Tuning a nanobody against an HNH domain protein

The target is an HNH domain-containing protein from Armatimonadota, or possibly one domain of it: MPSRRRALCVYCGSSEDITVDHVVPLSRAREFRIRRSILDNPSNRVPCCRACNAEKGNMHPRQWLEAHPEYRRRLVASAKYLSDTVRRIAGLD

The starting binder is a nanobody (VHH): QVQLVESGGALVQPGGSLRLSCAASGFLFRNYSNRWYRQAPGKEREWVAGMRSINGKKSYEDSVKGRFTISRDDARNTVYLQMNSLKPEDTAVYYCNVISRRHYWGQGTQVTVSS

Backbone model:
């Protein structure tokens, strides 16, 4: 039987306990004056391990990535599909 | 060379307590995110607890909240997992993990909770 490949966390690169993270948290849509449908979209979704998800919580994505330069680097390399809006808010532009 | 060494795993009765240690060489824990994982027989490895690098903020998997505490002793460059009110379901190999440019893992330490 061929082995299955699992997604890697875009932040820390872990293969363990992978879920989905919204780079810009949906709970902050009002704060950014953005329609929820722009954020609840594949262009804002990334593979993320449960550990990073818990560590990030609802932090502003710019602060999260500034605190973790290696996570920022890995995110930029692996998630070229992020929308211009998501990139601007997260400080990736 | 980065090395992580876990210790403190033992056989304990339900309701008991253990403290796991993870000593590091080749880097300083306070500069990086620190995590504990565990792997029970027949299950995939799962995240248990973490401590963020910048402000030391702690996070826990739901089933261990209120029973387990992650902490760090910067003078000894060691991370701990205090485990209280242990249950048979906590039986697993516990792994220390550090994230810098890459993931570093210890060899694991066996915790067995049984009568």
């Amino acid at each position: 039987m061929p082995s299955r490949r699992r997604a890697l966390c875009v932040y820390c690169g872990s293969s363990e306990d992978i879920t989905v993270d919204h780079v810009v948290p949906l709970s902050r849509a009002r704060e950014f004056r953005i329609r929820r449908s722009i954020l609840d979209n594949p262009s804002n979704r990334v593979p993320c391990c449960r550990a990073c998800n818990a560590e990030k919580g609802n932090m502003h994505p710019r602060q999260w990535l500034e605190a973790h330069p290696e996570y920022r680097r890995r995110l930029v390399a692996s998630a070229k599909y992020l929308s211009d809006t998501v990139r601007r808010i997260a400080g990736l532009d | 060379q980065v090395q992580l060494v876990e210790s403190g795993g033992a056989l304990v009765q339900p309701g008991g307590s253990l403290r796991l240690s993870c000593a590091a060489s080749g880097f300083l824990f306070r500069n990086y995110s620190n995590r504990w994982y565990r792997q029970a027989p027949g299950k995939e490895r799962e995240w248990v607890a973490g401590m963020r690098s910048i402000n030391g903020k702690k996070s826990y998997e739901d089933s261990v909240k209120g029973r387990f505490t992650i902490s760090r002793d910067d003078a000894r460059n060691t991370v701990y997992l205090q485990m209280n009110s242990l249950k048979p379901e906590d039986t697993a190999v516990y792994y220390c993990n550090v994230i810098s440019r890459r993931h570093y893992w210890g060899q694991g330490t066996q915790v067995t909770v049984s009568s």

The site combines a target loop carrying Cys12, Ser14, Glu16 and Asp17, a helix carrying Ala51, Ala54 and Glu55, and a patch between Met59 and Tyr71. The nanobody meets it with its framework as well as its CDR loops. Numbering runs sequentially along each chain and follows no antibody scheme. All structures and outcomes here are computed, not measured, so real binding may differ.

1. Binder Ile99, in CDR3, rests against target Cys12. Does Ile99Val reduce binding to the target? No, predicted binding rises sharply, and this becomes the best design so far. Valine only grazes target Cys12 and Tyr71, while binder Ser33 gains a hydrogen bond to target Glu55. Trimming one carbon may let the surfaces settle together more comfortably.

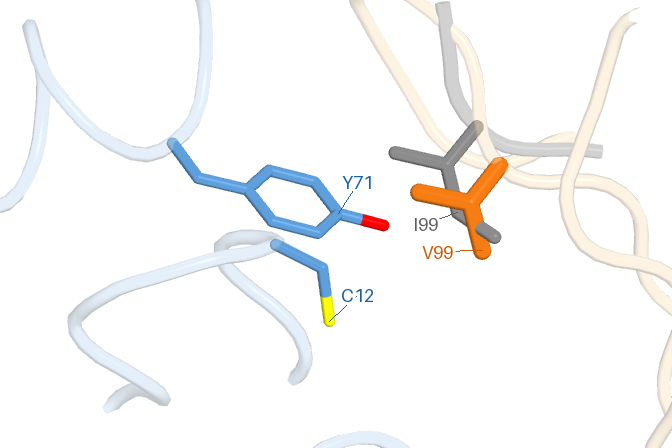
Ile99Val, with the old side chain in gray, the new one in orange, and target Cys12 and Tyr71 in blue. Dashes in these pictures mark polar contacts in a single prediction; the discussion ignores those that don't recur across predictions.

2. Binder Leu28, in CDR1, has no consistent contact with the target. Gain, loss or no change from Leu28Asn? Essentially no predicted change, so leucine stays. Asparagine finds no partner either, which probably explains why trading a greasy side chain for a polar one matters so little.

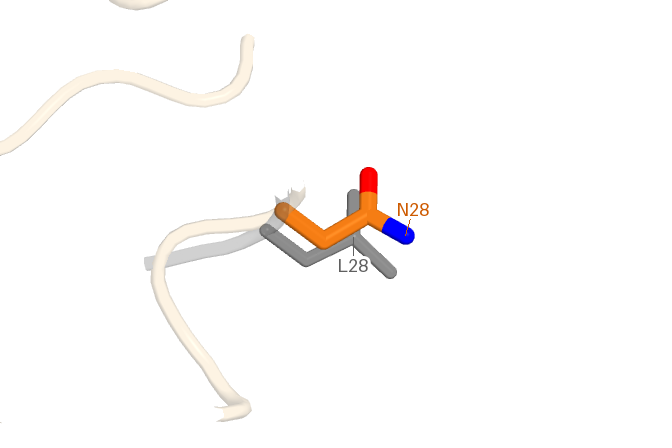
Leu28Asn, with no target residue near enough to draw.

3. Binder Arg35, in CDR1, lies against target Ala51 and forms a salt bridge with Glu55. Does Arg35Ser compromise recognition of the target? Yes, predicted recognition is badly compromised, and the mutation is dropped. The nanobody can no longer be placed with confidence. Serine is short and neutral, so it presumably replaces neither the charge pairing nor the packing.

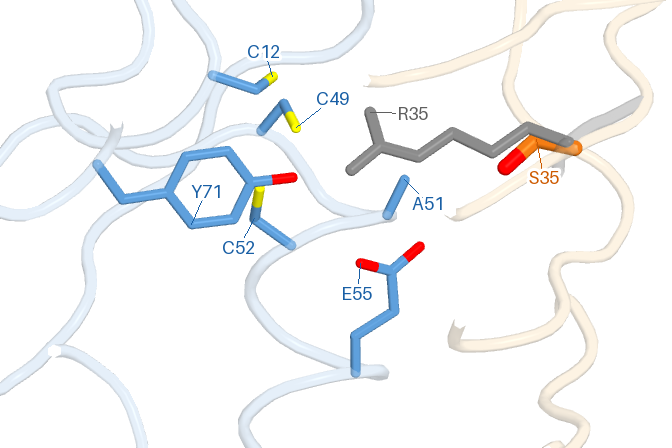
Arg35Ser overlaid on the earlier pose, near target Ala51, Glu55 and Tyr71.

4. Binder Arg52, in CDR2, leans on target Glu55 and hydrogen-bonds to its backbone. Is the Arg52Ser mutant likely to gain or lose affinity? It is predicted to gain, and becomes the best design so far. Serine still touches and hydrogen-bonds to Glu55, and binder Ile54 now reaches target Trp64. Removing bulk probably lets CDR2 sit closer.

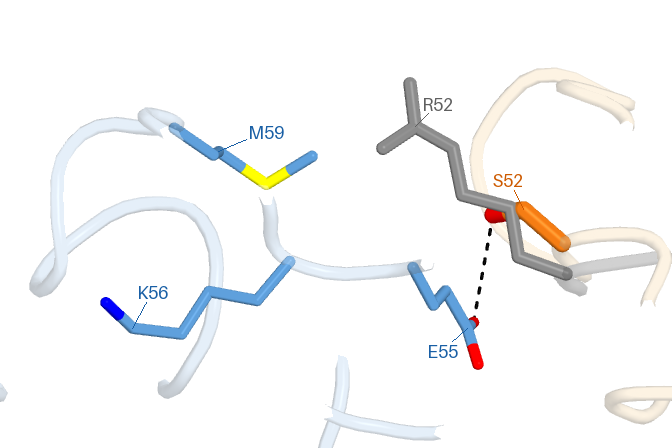
Arg52Ser beside target Glu55, Lys56 and Met59.

5. Binder Ser52 now holds that place against target Glu55. If we make Ser52Lys, do we lose affinity? Yes, predicted affinity falls steeply, so serine stays. Lysine bonds to the Glu55 backbone as arginine did, but the pose shifts and binder Ile54 loses target Met59, Trp64 and Ala67. A long side chain seems to prop the loop away, even when its charge complements the target.

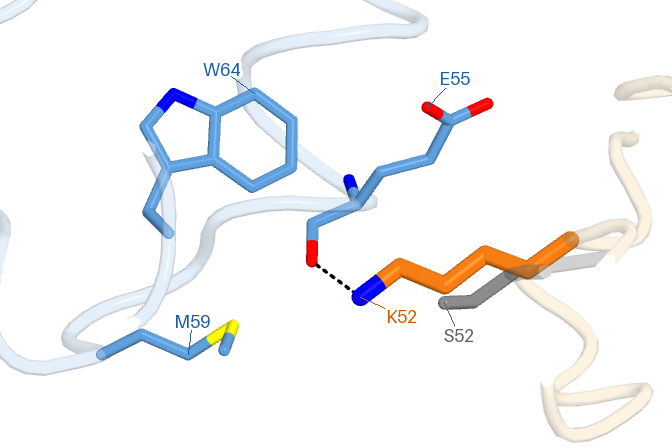
Ser52Lys with target Glu55, Met59 and Trp64.

6. Binder Ile54 nestles among target Met59, Trp64, Ala67 and His68, while binder Val99 now rests on target Tyr71. What verdict describes the predicted effect on binding of Ile54Arg with Val99Ile? Decline. It is a large one, and neither mutation is kept. Arg54 retains only Ala67, Ile99 returns to target Cys12, and binder Lys57 gains a hydrogen bond to the backbone of target Glu55. Arginine probably suits the largely nonpolar patch poorly, but the pair also undoes an earlier gain, so both may contribute.

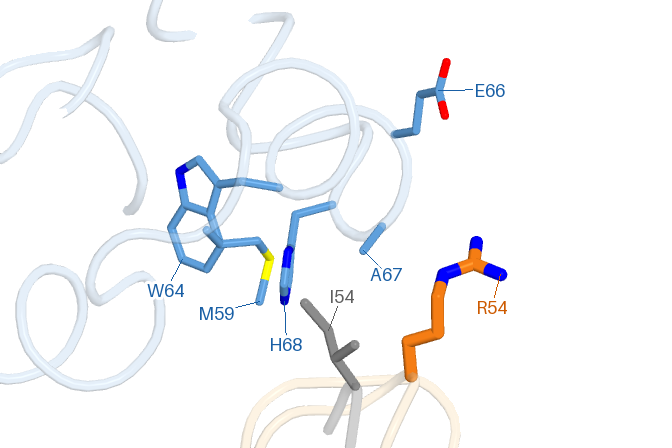
Ile54Arg among target Met59, Trp64, Ala67 and His68.

7. Binder Arg35 contacts target Ala51 and Glu55, and binder Lys57 hydrogen-bonds to the backbone of target Ala54. Does Arg35Met with Lys57Trp reduce binding? Yes, predicted binding drops heavily, and both are discarded. No reliable bound arrangement emerges. Methionine offers length without the charge for a salt bridge, a plausible cause, though the bulky tryptophan cannot be ruled out.

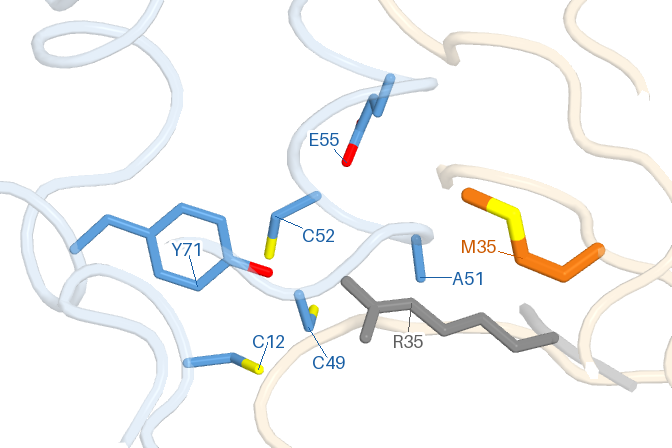
Arg35Met with target Ala51, Cys52 and Glu55.

8. Binder Tyr32, in CDR1, has no regular target partner, while binder Ile54 fills the patch around target Trp64. Gain, loss or no change from Tyr32Arg with Ile54Arg? A predicted loss, so the pair is set aside. Arg32 makes no lasting contact, Arg54 again keeps only target Ala67, and binder Val99 leaves target Tyr71. Lost nonpolar packing at position 54 is the likelier cause, although neither mutation is tested alone.

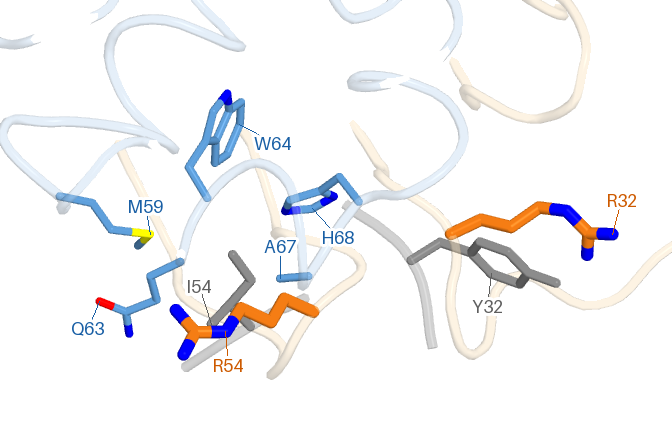
Ile54Arg and Tyr32Arg, with target Met59, Trp64, Ala67 and His68.

9. Neither Phe29 nor Tyr32 in the binder's CDR1 holds a stable contact with the target. Does Phe29Ser with Tyr32Arg compromise recognition? No, predicted recognition improves, and the pair joins the best design so far. Neither new residue engages the target, and packing actually fades between binder Ser59 and target Ala54, and between binder Val99 and target Tyr71. The contacts do not explain this gain, and neither mutation can take sole credit.

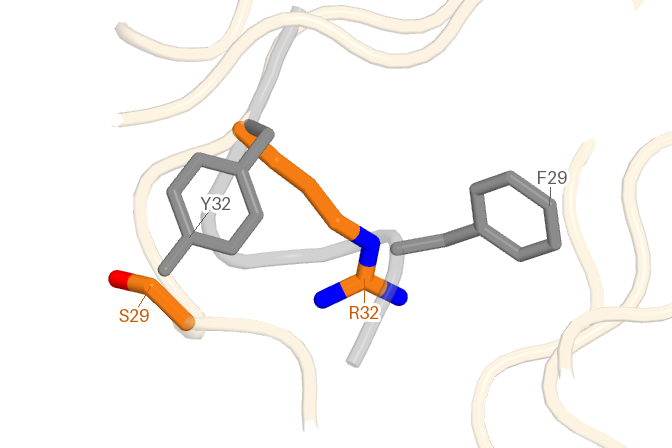
Phe29Ser and Tyr32Arg, with the old binder overlaid on the new pose and no target residue close enough to show.

10. Binder Ser59, in CDR2, now just brushes target Ala54. Is the Ser59Gly mutant likely to gain or lose affinity? It is predicted to lose, so serine remains. Glycine brushes Ala54 too, while binder Asn31 gains a hydrogen bond to the backbone of target Ala67, and binder Ser53 gains one to target His68. These contacts do not account for the loss; glycine's flexibility may make the local backbone less well ordered.

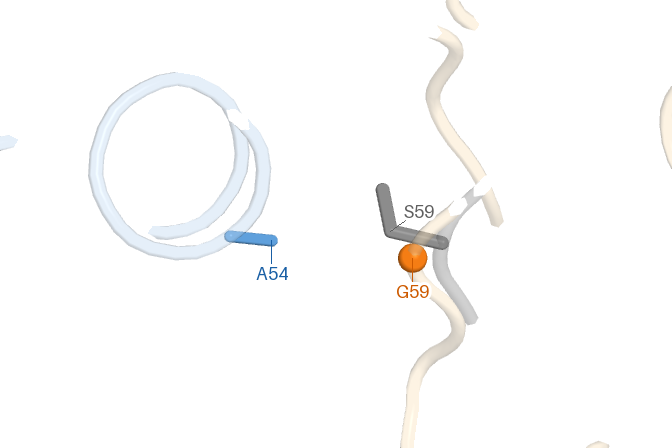
Ser59Gly next to target Ala54.

11. Binder Ser52 rests on target Glu55. Binder His103, in CDR3, lies against target Cys12 and Ser14 and hydrogen-bonds to the Cys12 backbone. If we make Ser52Thr and His103Arg, do we lose affinity? Yes, modelled affinity falls, and neither is carried forward. Thr52 only skims target Glu55 and His68, though binder Ser59 regains target Ala54. Arg103 keeps the hydrogen bond and Ser14, but loses the Cys12 packing and approaches target Arg74. Charge repulsion and a looser fit could both play a part.

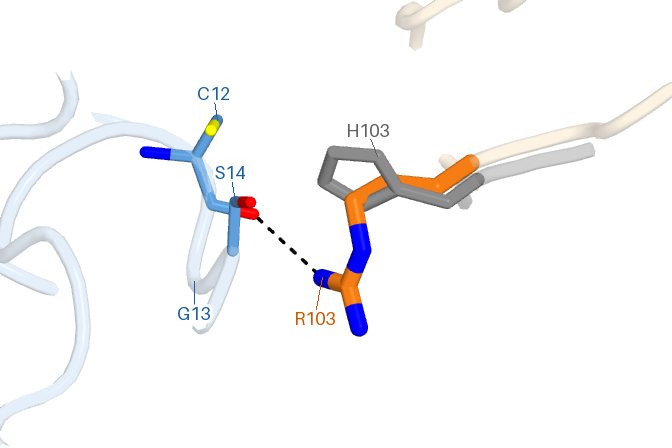
His103Arg beside target Cys12, Gly13 and Ser14.

12. Binder Ser52 still sits against target Glu55. What verdict describes the predicted effect on binding of Ser52Ala? None. The two are roughly level, and serine is retained. Alanine makes the same contact without a hydroxyl, suggesting that small size matters more here than hydrogen bonding.

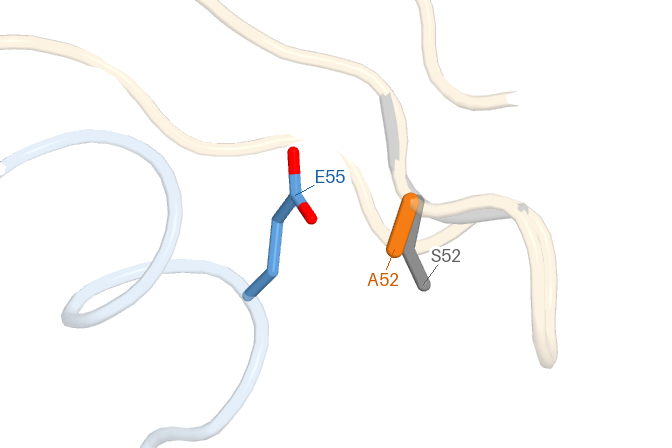
Ser52Ala next to target Glu55.

13. Binder Arg35 touches target Ala51 and pairs with Glu55, while binder Ile54 covers the target's Trp64 patch. Does Arg35Tyr with Ile54Pro reduce binding? Yes, predicted binding is far weaker, and the pair is rejected. The nanobody's placement becomes too uncertain to read contacts from. Tyrosine cannot supply the positive charge, and proline may distort CDR2, so either could be responsible.

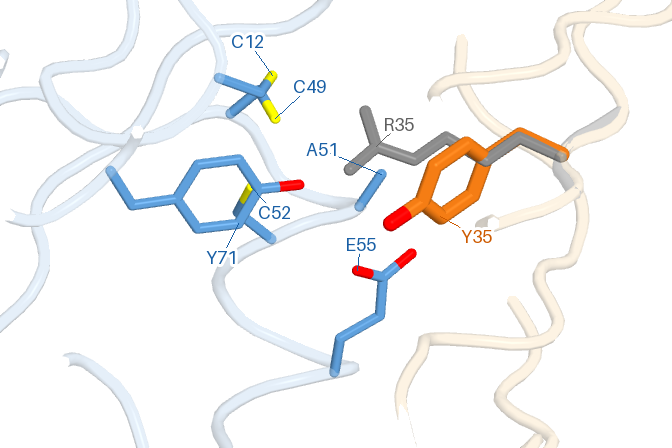
Arg35Tyr overlaid on the earlier pose, near target Ala51, Glu55 and Tyr71.

14. Binder Ser53 grazes target His68, and binder His103 holds the target loop at Cys12 and Ser14. Gain, loss or no change from Ser53Asn with His103Asn? A predicted loss, and neither is kept. Asn53 has no persistent contact, while Asn103 loses the backbone hydrogen bond and hardly reaches the loop. Asparagine may be too short to stand in for histidine, though position 53 could share the blame.

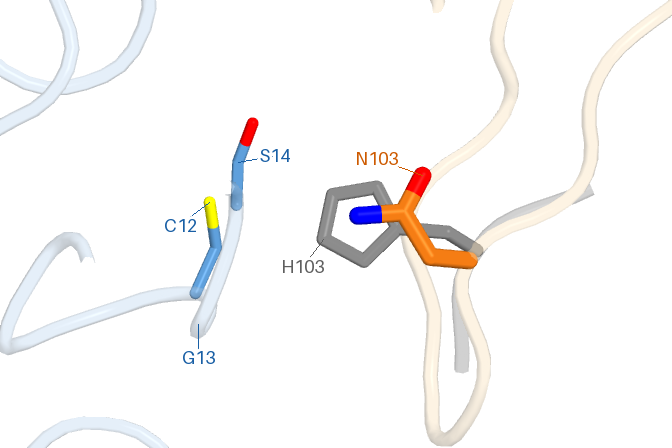
His103Asn beside target Cys12, Gly13 and Ser14.

15. Binder Arg35 still lies across target Ala51 and bridges to Glu55. Does Arg35Asn compromise recognition? Yes, predicted recognition suffers severely, so arginine stays. Again the nanobody finds no dependable position on the target. A polar amide apparently cannot substitute for arginine's reach and charge.

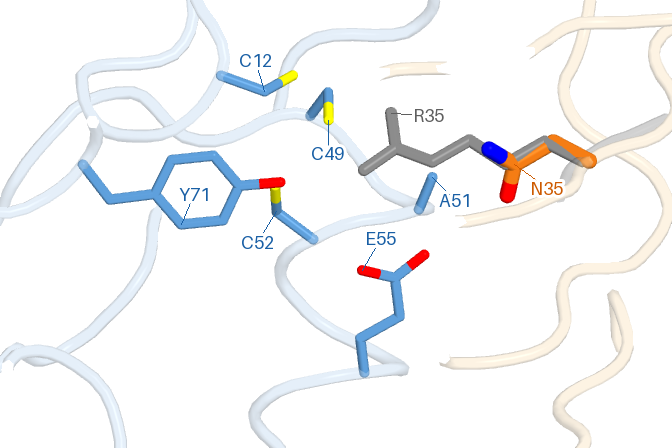
Arg35Asn overlaid on the earlier pose, near target Ala51, Glu55 and Tyr71.

16. Binder Met51, in CDR2, makes only glancing contact with target Glu55. Is the Met51His mutant likely to gain or lose affinity? Likely neither: predicted affinity holds, and methionine is left in place. Histidine does not engage the target, while binder Ser52 picks up a hydrogen bond to Glu55 and binder Ser59 settles on target Ala54. Position 51 seems to contribute little directly.

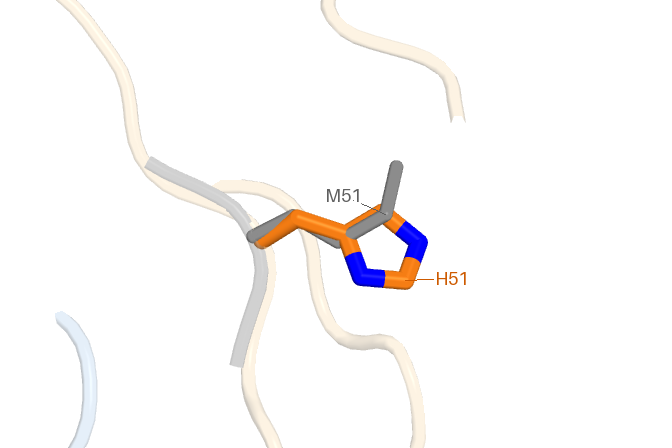
Met51His, with no target residue near enough to draw.

The best design overall comes from mutant 9. It carries Phe29Ser, Tyr32Arg, Arg52Ser and Ile99Val, has a confidently modelled interface, and is predicted to bind far better than the starting nanobody.

Its sequence is: QVQLVESGGALVQPGGSLRLSCAASGFLSRNRSNRWYRQAPGKEREWVAGMSSINGKKSYEDSVKGRFTISRDDARNTVYLQMNSLKPEDTAVYYCNVVSRRHYWGQGTQVTVSS

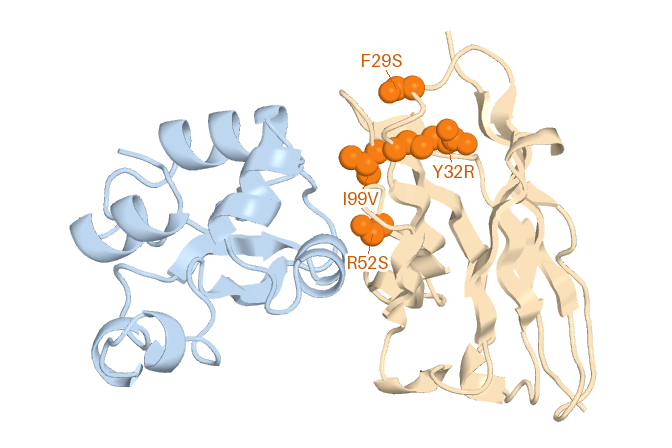
The final complex, with the target in pale blue, the binder in pale orange and the side chains that differ from the start as orange spheres.

So what does this target want? The predictions favor a long, positive side chain at binder position 35, where arginine lies on target Ala51 and pairs with Glu55, supported by a hydrogen bond from binder Ser33. Every mutant lacking that arginine fares far worse. They also favor nonpolar Ile54 against target Met59, Trp64, Ala67 and His68, and His103, a ring that can both pack and hydrogen-bond, at the target's Cys12 loop. The evidence for these last two comes from paired mutations.

The binder's framework completes the modelled interface, although no mutant tests it. Tyr37, Arg45 and Trp105 surround target Glu16, with Arg45 supplying a salt bridge, and binder Trp47 spans target Asp17, Arg50, Ala51 and Ala54.

Elsewhere, the predictions favor less bulk on the binder: serine or alanine at 52, and valine over isoleucine at 99. Ser29 and Arg32 are favored together, for reasons the contacts leave open. The choices to avoid are neutral replacements at 35, long positive side chains at 52, glycine at 59, and probably arginine or proline at 54 and arginine or asparagine at 103.